The target is the ferredoxin subunit of a non-heme iron oxygenase from Alphaproteobacteria, and the binder is an 87-residue minibinder. All structures here are computed, and every effect on binding is a judgement drawn from a predicted interface rather than a measurement.

Target sequence: MAQIEGAFQRVARADELAEGAQRLIEVAGQRLLLCRSEGQVFAVQNRCTHDHEQLAGGVVRKCTIVCPYHGARFSLKTGAPFGPPAFEPLDTFPVREIDGHIEVGTAPTGR

Starting design: GGYIVAMFARKNGETRLFIYEIDTDDINEAFKIEDIFNAELIKKYNITEDDFVLAYVAPAERYKNKTKEELEKYFLDYNKELIRRQQ

Here is the predicted structure of the unmutated complex.
Amino acid sequence: MAQIEGAFQRVARADELAEGAQRLIEVAGQRLLLCRSEGQVFAVQNRCTHDHEQLAGGVVRKCTIVCPYHGARFSLKTGAPFGPPAFEPLDTFPVREIDGHIEVGTAPTGR
Amino acid sequence: GGYIVAMFARKNGETRLFIYEIDTDDINEAFKIEDIFNAELIKKYNITEDDFVLAYVAPAERYKNKTKEELEKYFLDYNKELIRRQQ
Repeated sequence: MAQIEGAFQRVARADELAEGAQRLIEVAGQRLLLCRSEGQVFAVQNRCTHDHEQLAGGVVRKCTIVCPYHGARFSLKTGAPFGPPAFEPLDTFPVREIDGHIEVGTAPTGR
Repeated sequence: GGYIVAMFARKNGETRLFIYEIDTDDINEAFKIEDIFNAELIKKYNITEDDFVLAYVAPAERYKNKTKEELEKYFLDYNKELIRRQQ
């Protein structure tokens, strides 16, 4: 099966996203949450899979995001849930740092 | 205020659940204490961070109406359901 590289969209300067910080972005009409943790940048869907509330405003640490409403915790690396009440993973999106900027792929990772 | 820290580890078919209550108004302090407990558990039980199935920090007020036994059952039931969905 041939794999076609998806388009990337420039979303932020790398130096504007500090460790533990998050930023809401829009990529191809999708609201995503951009997070830096342990030096790496991740992009995930902004909507918690449990209650459909925003993940923005949650806590970013140790490559996880904690939903501010009911405390569901997800891996930023895989989207997998770590604790109640969520059971379904988040979509994650490819991220790259190029020329001092962060770029995010328009299609979810691992689909 | 305070926070509940719940950690659930599964290694070699053995399941361990750890629940702590941390008296702080700052969730970042609760996360720092979680880190200390994680390091102690890793050392004590010869486990890794990949062995954790659930790592959960939430306001203790959310669970004020549960006994310790009810809270333990809640987290264990969650883990069973999560595993079921992976099949």

The site combines strand residues of the target (V59, R61, V66, G71 and R73) with loops bearing K62, H70 and the proline-rich stretch from P81 to E88. In the starting design, the binder's first helix faces the basic patch formed by R61, K62 and R73, its third strand runs alongside target F82, and its second helix covers target P84 and F87. Each design is compared with its parent, the best design up to that point, and all mutations are in the binder.

The first design, L54F/A55M, alters the third strand, where L54 packs against target F82 and G83 and the backbone of A55 hydrogen-bonds to target R73 and F82. Predicted affinity rises sharply, and this design becomes the parent. F54 extends its reach to target P84, while M55 keeps the backbone bonds and adds side-chain packing on F82, although binder F31 loses touch with R73. The larger side chains probably bury more of the nonpolar loop, but their contributions cannot be separated.

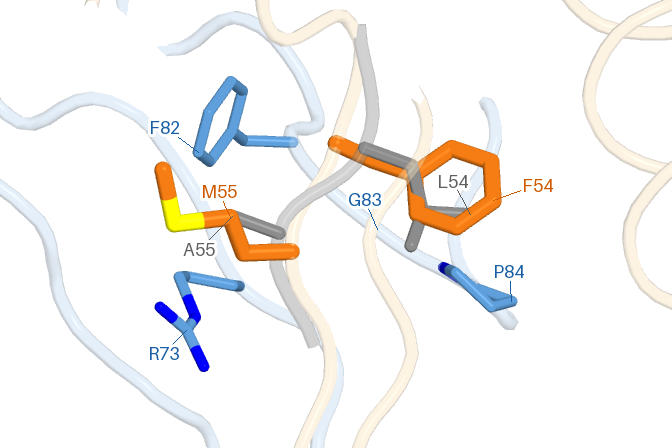
L54F/A55M beside target R73, F82, G83 and P84, with old side chains in gray, new ones in orange and target residues in blue. Throughout, dashed lines are the polar contacts of just the one model drawn; the text follows the consensus of the predictions, so the two can differ.

In F31L/E34I/V53T/M55P, F31 starts out against target V59, R61 and V66, and E34 forms salt bridges with R61 and R73. V53 grazes target F82, and M55 holds F82 and R73. The combination is predicted to diminish binding greatly, and no reliable pose emerges. Isoleucine cannot pair with arginine and proline lacks the backbone NH used in strand pairing, so either could be responsible.

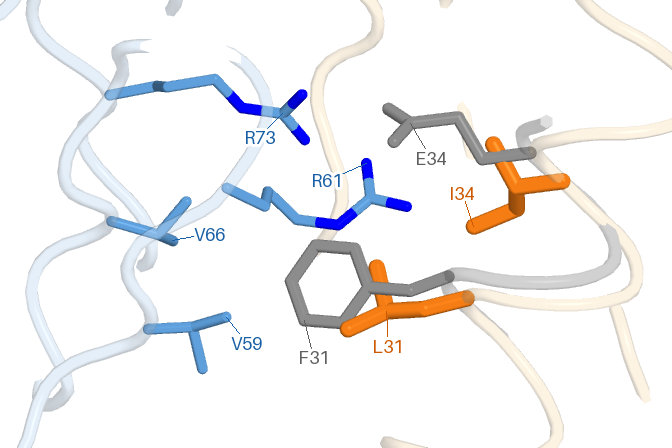
F31L/E34I, overlaid on the parent's pose, with target V59, R61, V66 and R73.

D35H replaces an aspartate that forms salt bridges with target R61 and K62. Predicted affinity falls steeply, and the binder can no longer be placed with confidence. Histidine is larger and mostly neutral, so this single mutation suggests that the basic patch needs a compact, negatively charged partner here.

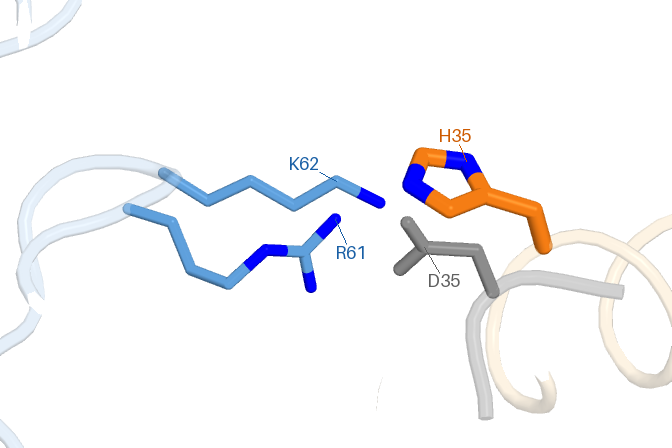
D35H with target R61 and K62.

F52Y/F54V/M55D/Y78W changes F52, which brushes target F82, along with F54 and M55 on the same loop. It also changes Y78, which packs on target G83, P84 and F87 and hydrogen-bonds to the backbone of G83 and A86. The result is a large predicted loss of binding. Y52 makes no stable contact, V54 reaches only F82, and D55 gains a salt bridge to R73 but gives up F82. W78 adds packing on F82 while losing the G83 bond. The new contacts, including some from binder Y56, apparently fail to repay the strand's looser hold.

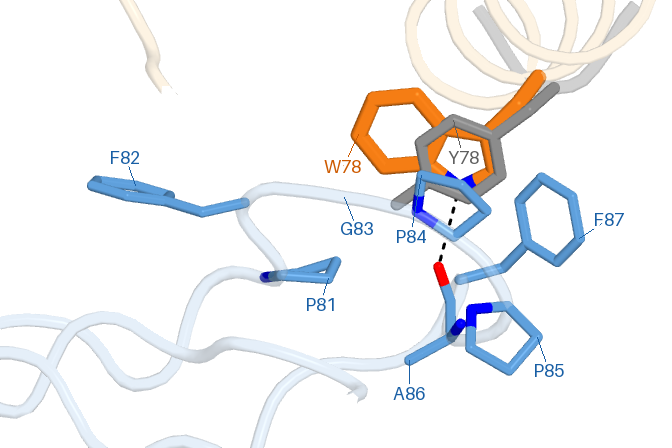
Y78W with the target loop from P81 to F87.

The next design is F54W/R62Q/Y74H/L82G. In the parent, F54 and Y74 both touch target P84, L82 rests on F87, and R62 packs on H70 and hydrogen-bonds to the backbone of Y69. Predicted affinity drops markedly, leaving no trustworthy pose. Tryptophan may crowd the loop and glycine may weaken the second helix, but no single cause can be assigned.

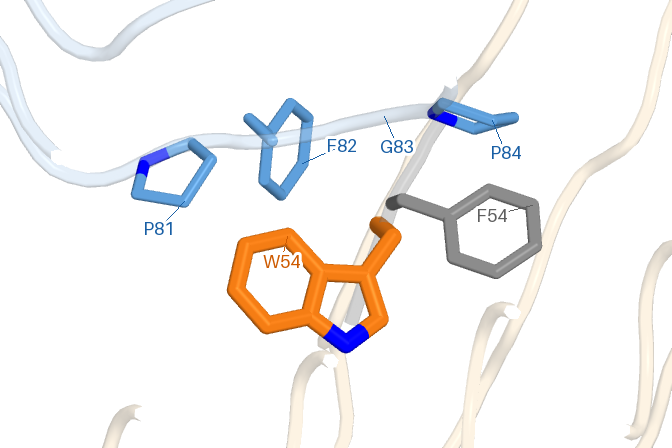
F54W, superimposed on the parent's pose, with target P81 to P84.

E34A/E49Q neutralizes E34, the partner of target R61 and R73, and E49, which only skims K62. These mutations are predicted to diminish binding severely, and the placement of the binder becomes uncertain. Losing the E34 salt bridges is the likelier cause, although both mutations remove negative charge near a basic surface.

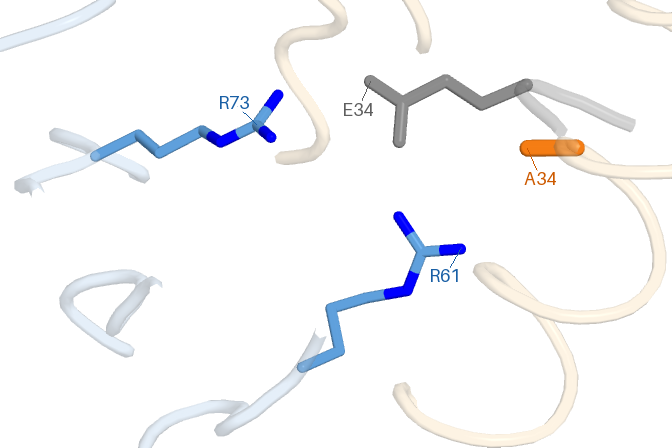
E34A with target R61 and R73.

F31W/D35E/Y56H/R85H spans the interface: F31 and D35 flank target R61, Y56 lies on G71 and P84, and R85 packs on F87 and pairs with E88. Predicted affinity falls far below the parent's, with no dependable pose. Glutamate preserves the charge at position 35, so its extra length, the bulk of W31 or the loss of the R85 charge could be at fault. The individual effects remain unresolved.

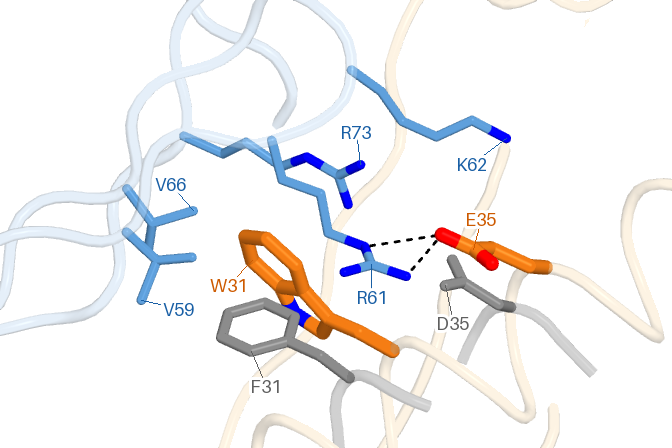
F31W/D35E with target V59, R61, K62, V66 and R73.

E49Y alters only the loop glutamate that lies in marginal contact with target K62. It is predicted to diminish binding greatly. Y49 finds no lasting partner, and although Y56 gains target G83, F54 loses P84 and the hydrogen bonds from M55 to R73 and from R62 to Y69 disappear. The local contacts do not explain so large an effect; the acid may contribute through longer-range attraction or the shape of its loop.

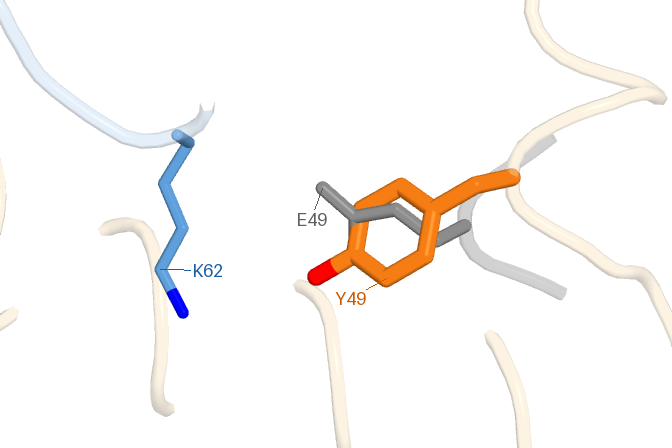
E49Y with target K62.

D35W puts a large aromatic in place of the aspartate bridging target R61 and K62. Predicted affinity again falls sharply, and no convincing complex forms. Tryptophan could in principle stack against these cationic side chains, but that seems a poor substitute for charge pairing.

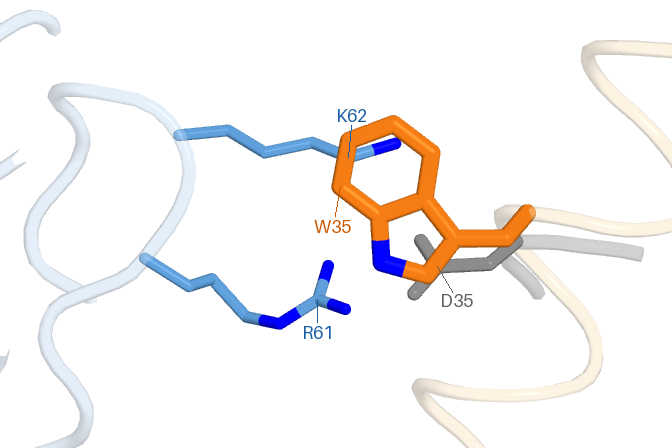
D35W, laid over the parent's pose, with target R61 and K62.

In V53I/M55G/R62K/Q86N, the original V53 lightly touches target F82, M55 engages F82 and R73, R62 meets Y69 and H70, and Q86 has no steady partner. The design is predicted to diminish binding. I53 and N86 make no stable contacts, and K62 of the binder keeps target H70 without the bond to Y69. G55 scarcely reaches F82 or R73, though binder I27 picks up V59. Flexible glycine plausibly loosens the strand pairing as well as removing side-chain packing.

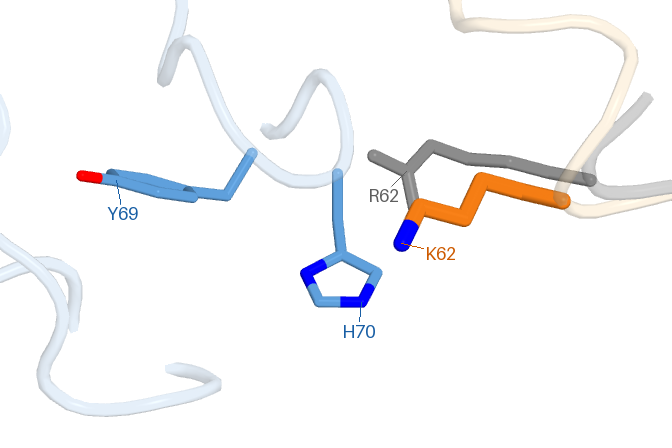
R62K with target Y69 and H70.

F31Y/M55R/Y56W/E81A changes F31 on target V59, R61 and V66, M55 on F82 and R73, Y56 on G71 and P84, and E81 on F87. Predicted affinity falls substantially. W56 gains hydrogen bonds to the backbone of target H70 and P84, and A81 still touches F87. However, Y31 loses V66, R55 hardly contacts the target, and F54 loses F82. An arginine beside target R73 may be repelled, disturbing the strand.

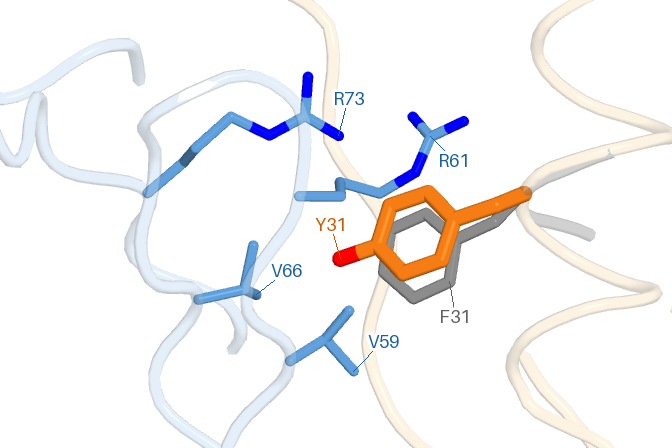
F31Y with target V59, R61, V66 and R73.

Y56H, now on its own, replaces the tyrosine lying against target G71 and P84. It is predicted to boost binding and is carried forward in the new parent. H56 gives up G71 but still packs on P84 and hydrogen-bonds to its backbone, while binder R62 loses its bond to Y69. The smaller polar ring may suit this exposed backbone, though such a modest exchange of contacts is only a partial explanation.

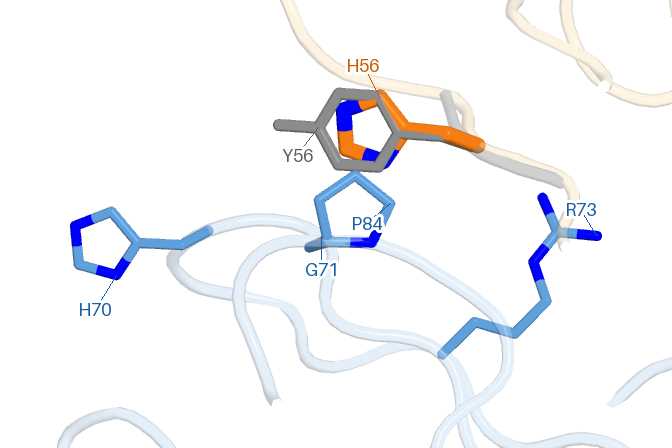
Y56H with target H70, G71, R73 and P84.

I36E/F37L/A58G/N79G changes residues in both helices and the third strand, none of which steadily contacts the target. Predicted affinity rises, and all four mutations pass into the parent. The new residues make no stable contact either, and H56 loses its hydrogen bond to target P84, so the contacts do not account for the gain. An adjustment of the binder's fold or its added negative charge may be involved.

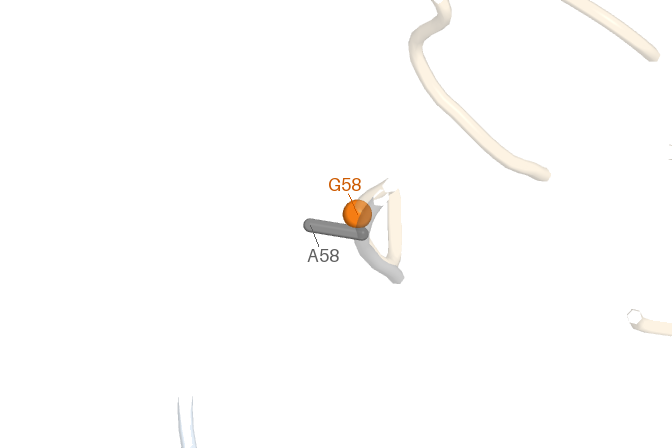
A58G, with no target residue near enough to be shown.

D35W/V53F/F54I/Y78F alters D35 at target R61 and K62, V53 at the edge of F82, and F54 over F82 to P84. Y78, the remaining position, now covers target G83 to F87 and still bonds to the loop's backbone. A large predicted fall in affinity follows. W35 packs on K62 without salt bridges, and E34 loses R61. F53 only grazes the loop, I54 loses P84, and F78 packs as before but cannot hydrogen-bond. Given the earlier result for D35W alone, that mutation probably contributes.

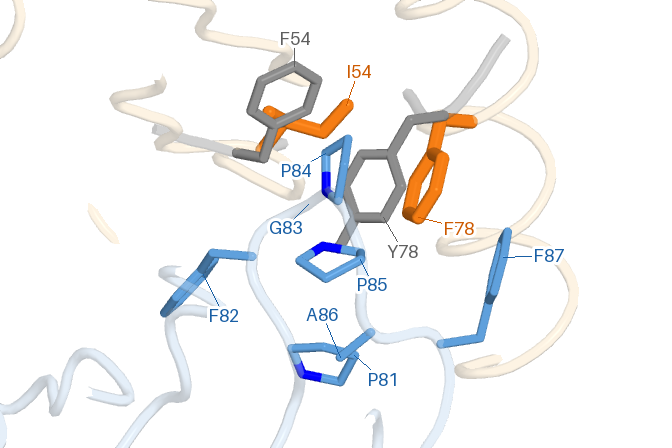
Y78F/F54I with target P81 to F87.

Y78F/E81L removes the hydroxyl with which Y78 can bond to the backbone of target G83 and A86, and replaces the glutamate resting on F87. The pair is predicted to diminish binding. Both new residues retain their predecessors' packing, but the bonds from position 78 vanish and F54 loses target F82. The hydroxyl probably helps to position the loop, although E81L may share the blame.

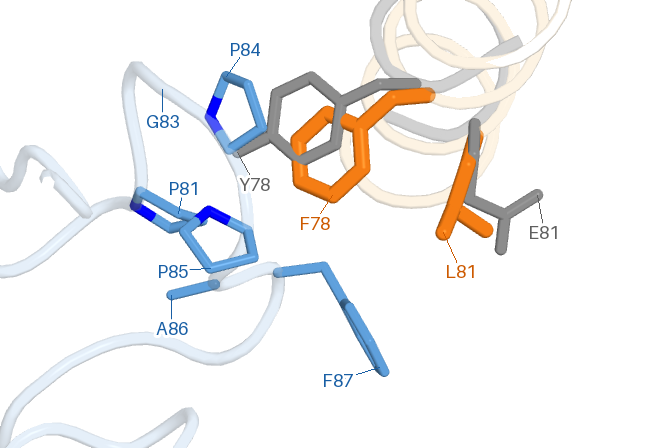
Y78F/E81L with target P81 and G83 to F87.

H56Y restores tyrosine where the parent's histidine packs on target P84. Predicted affinity is essentially unchanged, and the parent is retained. Y56 touches both P84 and G71. The earlier advantage of histidine therefore seems to depend on context, consistent with its hydrogen bond being absent from this parent.

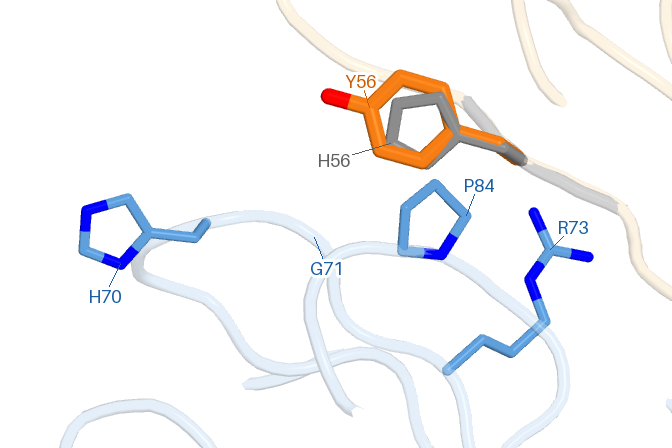
H56Y with target H70, G71, R73 and P84.

M55F/R62K/Y78H/E81M changes M55 at target F82 and R73, R62 at H70, Y78 along the proline-rich loop and E81 at F87. Together they are predicted to diminish binding considerably. H78 preserves the backbone bonds and most of the packing, and M81 stays on F87. F55, however, keeps only its backbone bond to F82, and binder K62 packs on H70 without bonding to it. A rigid ring may fit position 55 less well than flexible methionine, though this is not tested alone.

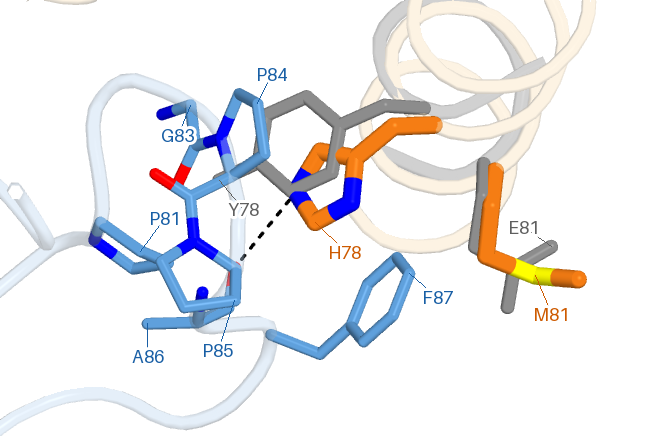
Y78H/E81M with target P81 and G83 to F87.

F31M/Y78V replaces the phenylalanine on target V59, R61 and V66 and the tyrosine spanning G83 to F87. Predicted affinity falls heavily. M31 reproduces the old contacts, whereas V78 touches only P84 and F87 and forms no hydrogen bonds. Elsewhere, binder I27 and H56 gain contacts, but E34 loses target R61, F54 loses F82 and M55 loses R73. Valine is probably too short to hold the loop, although a cost from F31M cannot be excluded.

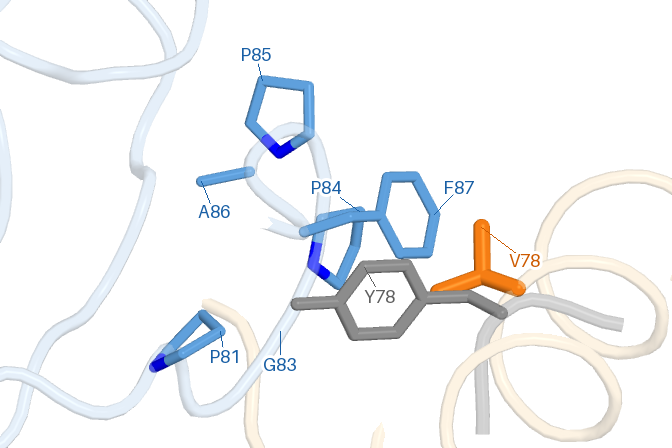
Y78V with target P81 and G83 to F87.

The best design overall is thus the one produced by I36E/F37L/A58G/N79G, which also carries L54F/A55M and Y56H. Its interface is confidently modelled, and its predicted affinity is far above that of the starting design.

Final design: GGYIVAMFARKNGETRLFIYEIDTDDINEAFKIEDELNAELIKKYNITEDDFVFMHVGPAERYKNKTKEELEKYFLDYGKELIRRQQ

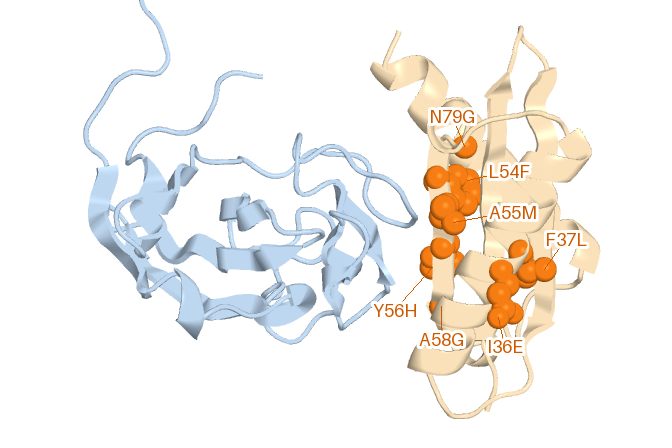
The final complex, with the target in pale blue, the binder in pale orange and side chains that differ from the start as orange spheres.

The predictions favor a binder that meets the target's basic patch with acids and its proline-rich loop with close packing. Against target R61, K62 and R73, they favor aspartate at binder position 35 and, less directly, glutamate at 34, with F31 covering target V59 and V66. The peripheral E49 is also worth keeping. On the third strand they favor phenylalanine at 54 together with methionine at 55, whose backbone pairs with target F82, while position 56 accepts histidine or tyrosine against P84. Position 78 is best served by tyrosine, which combines broad packing with hydrogen bonds to the loop's backbone. In the best design, binder Y74 and F75 also pack on target P84, R62 holds H70, and R85 pairs with E88.

The clearest changes to avoid are histidine or tryptophan at 35 and tyrosine at 49, each of which lowers predicted affinity on its own. The evidence against smaller side chains at 54, against glycine, proline, charged or aromatic residues at 55, and against replacing F31 or Y78 comes only from combined mutations and is correspondingly less certain.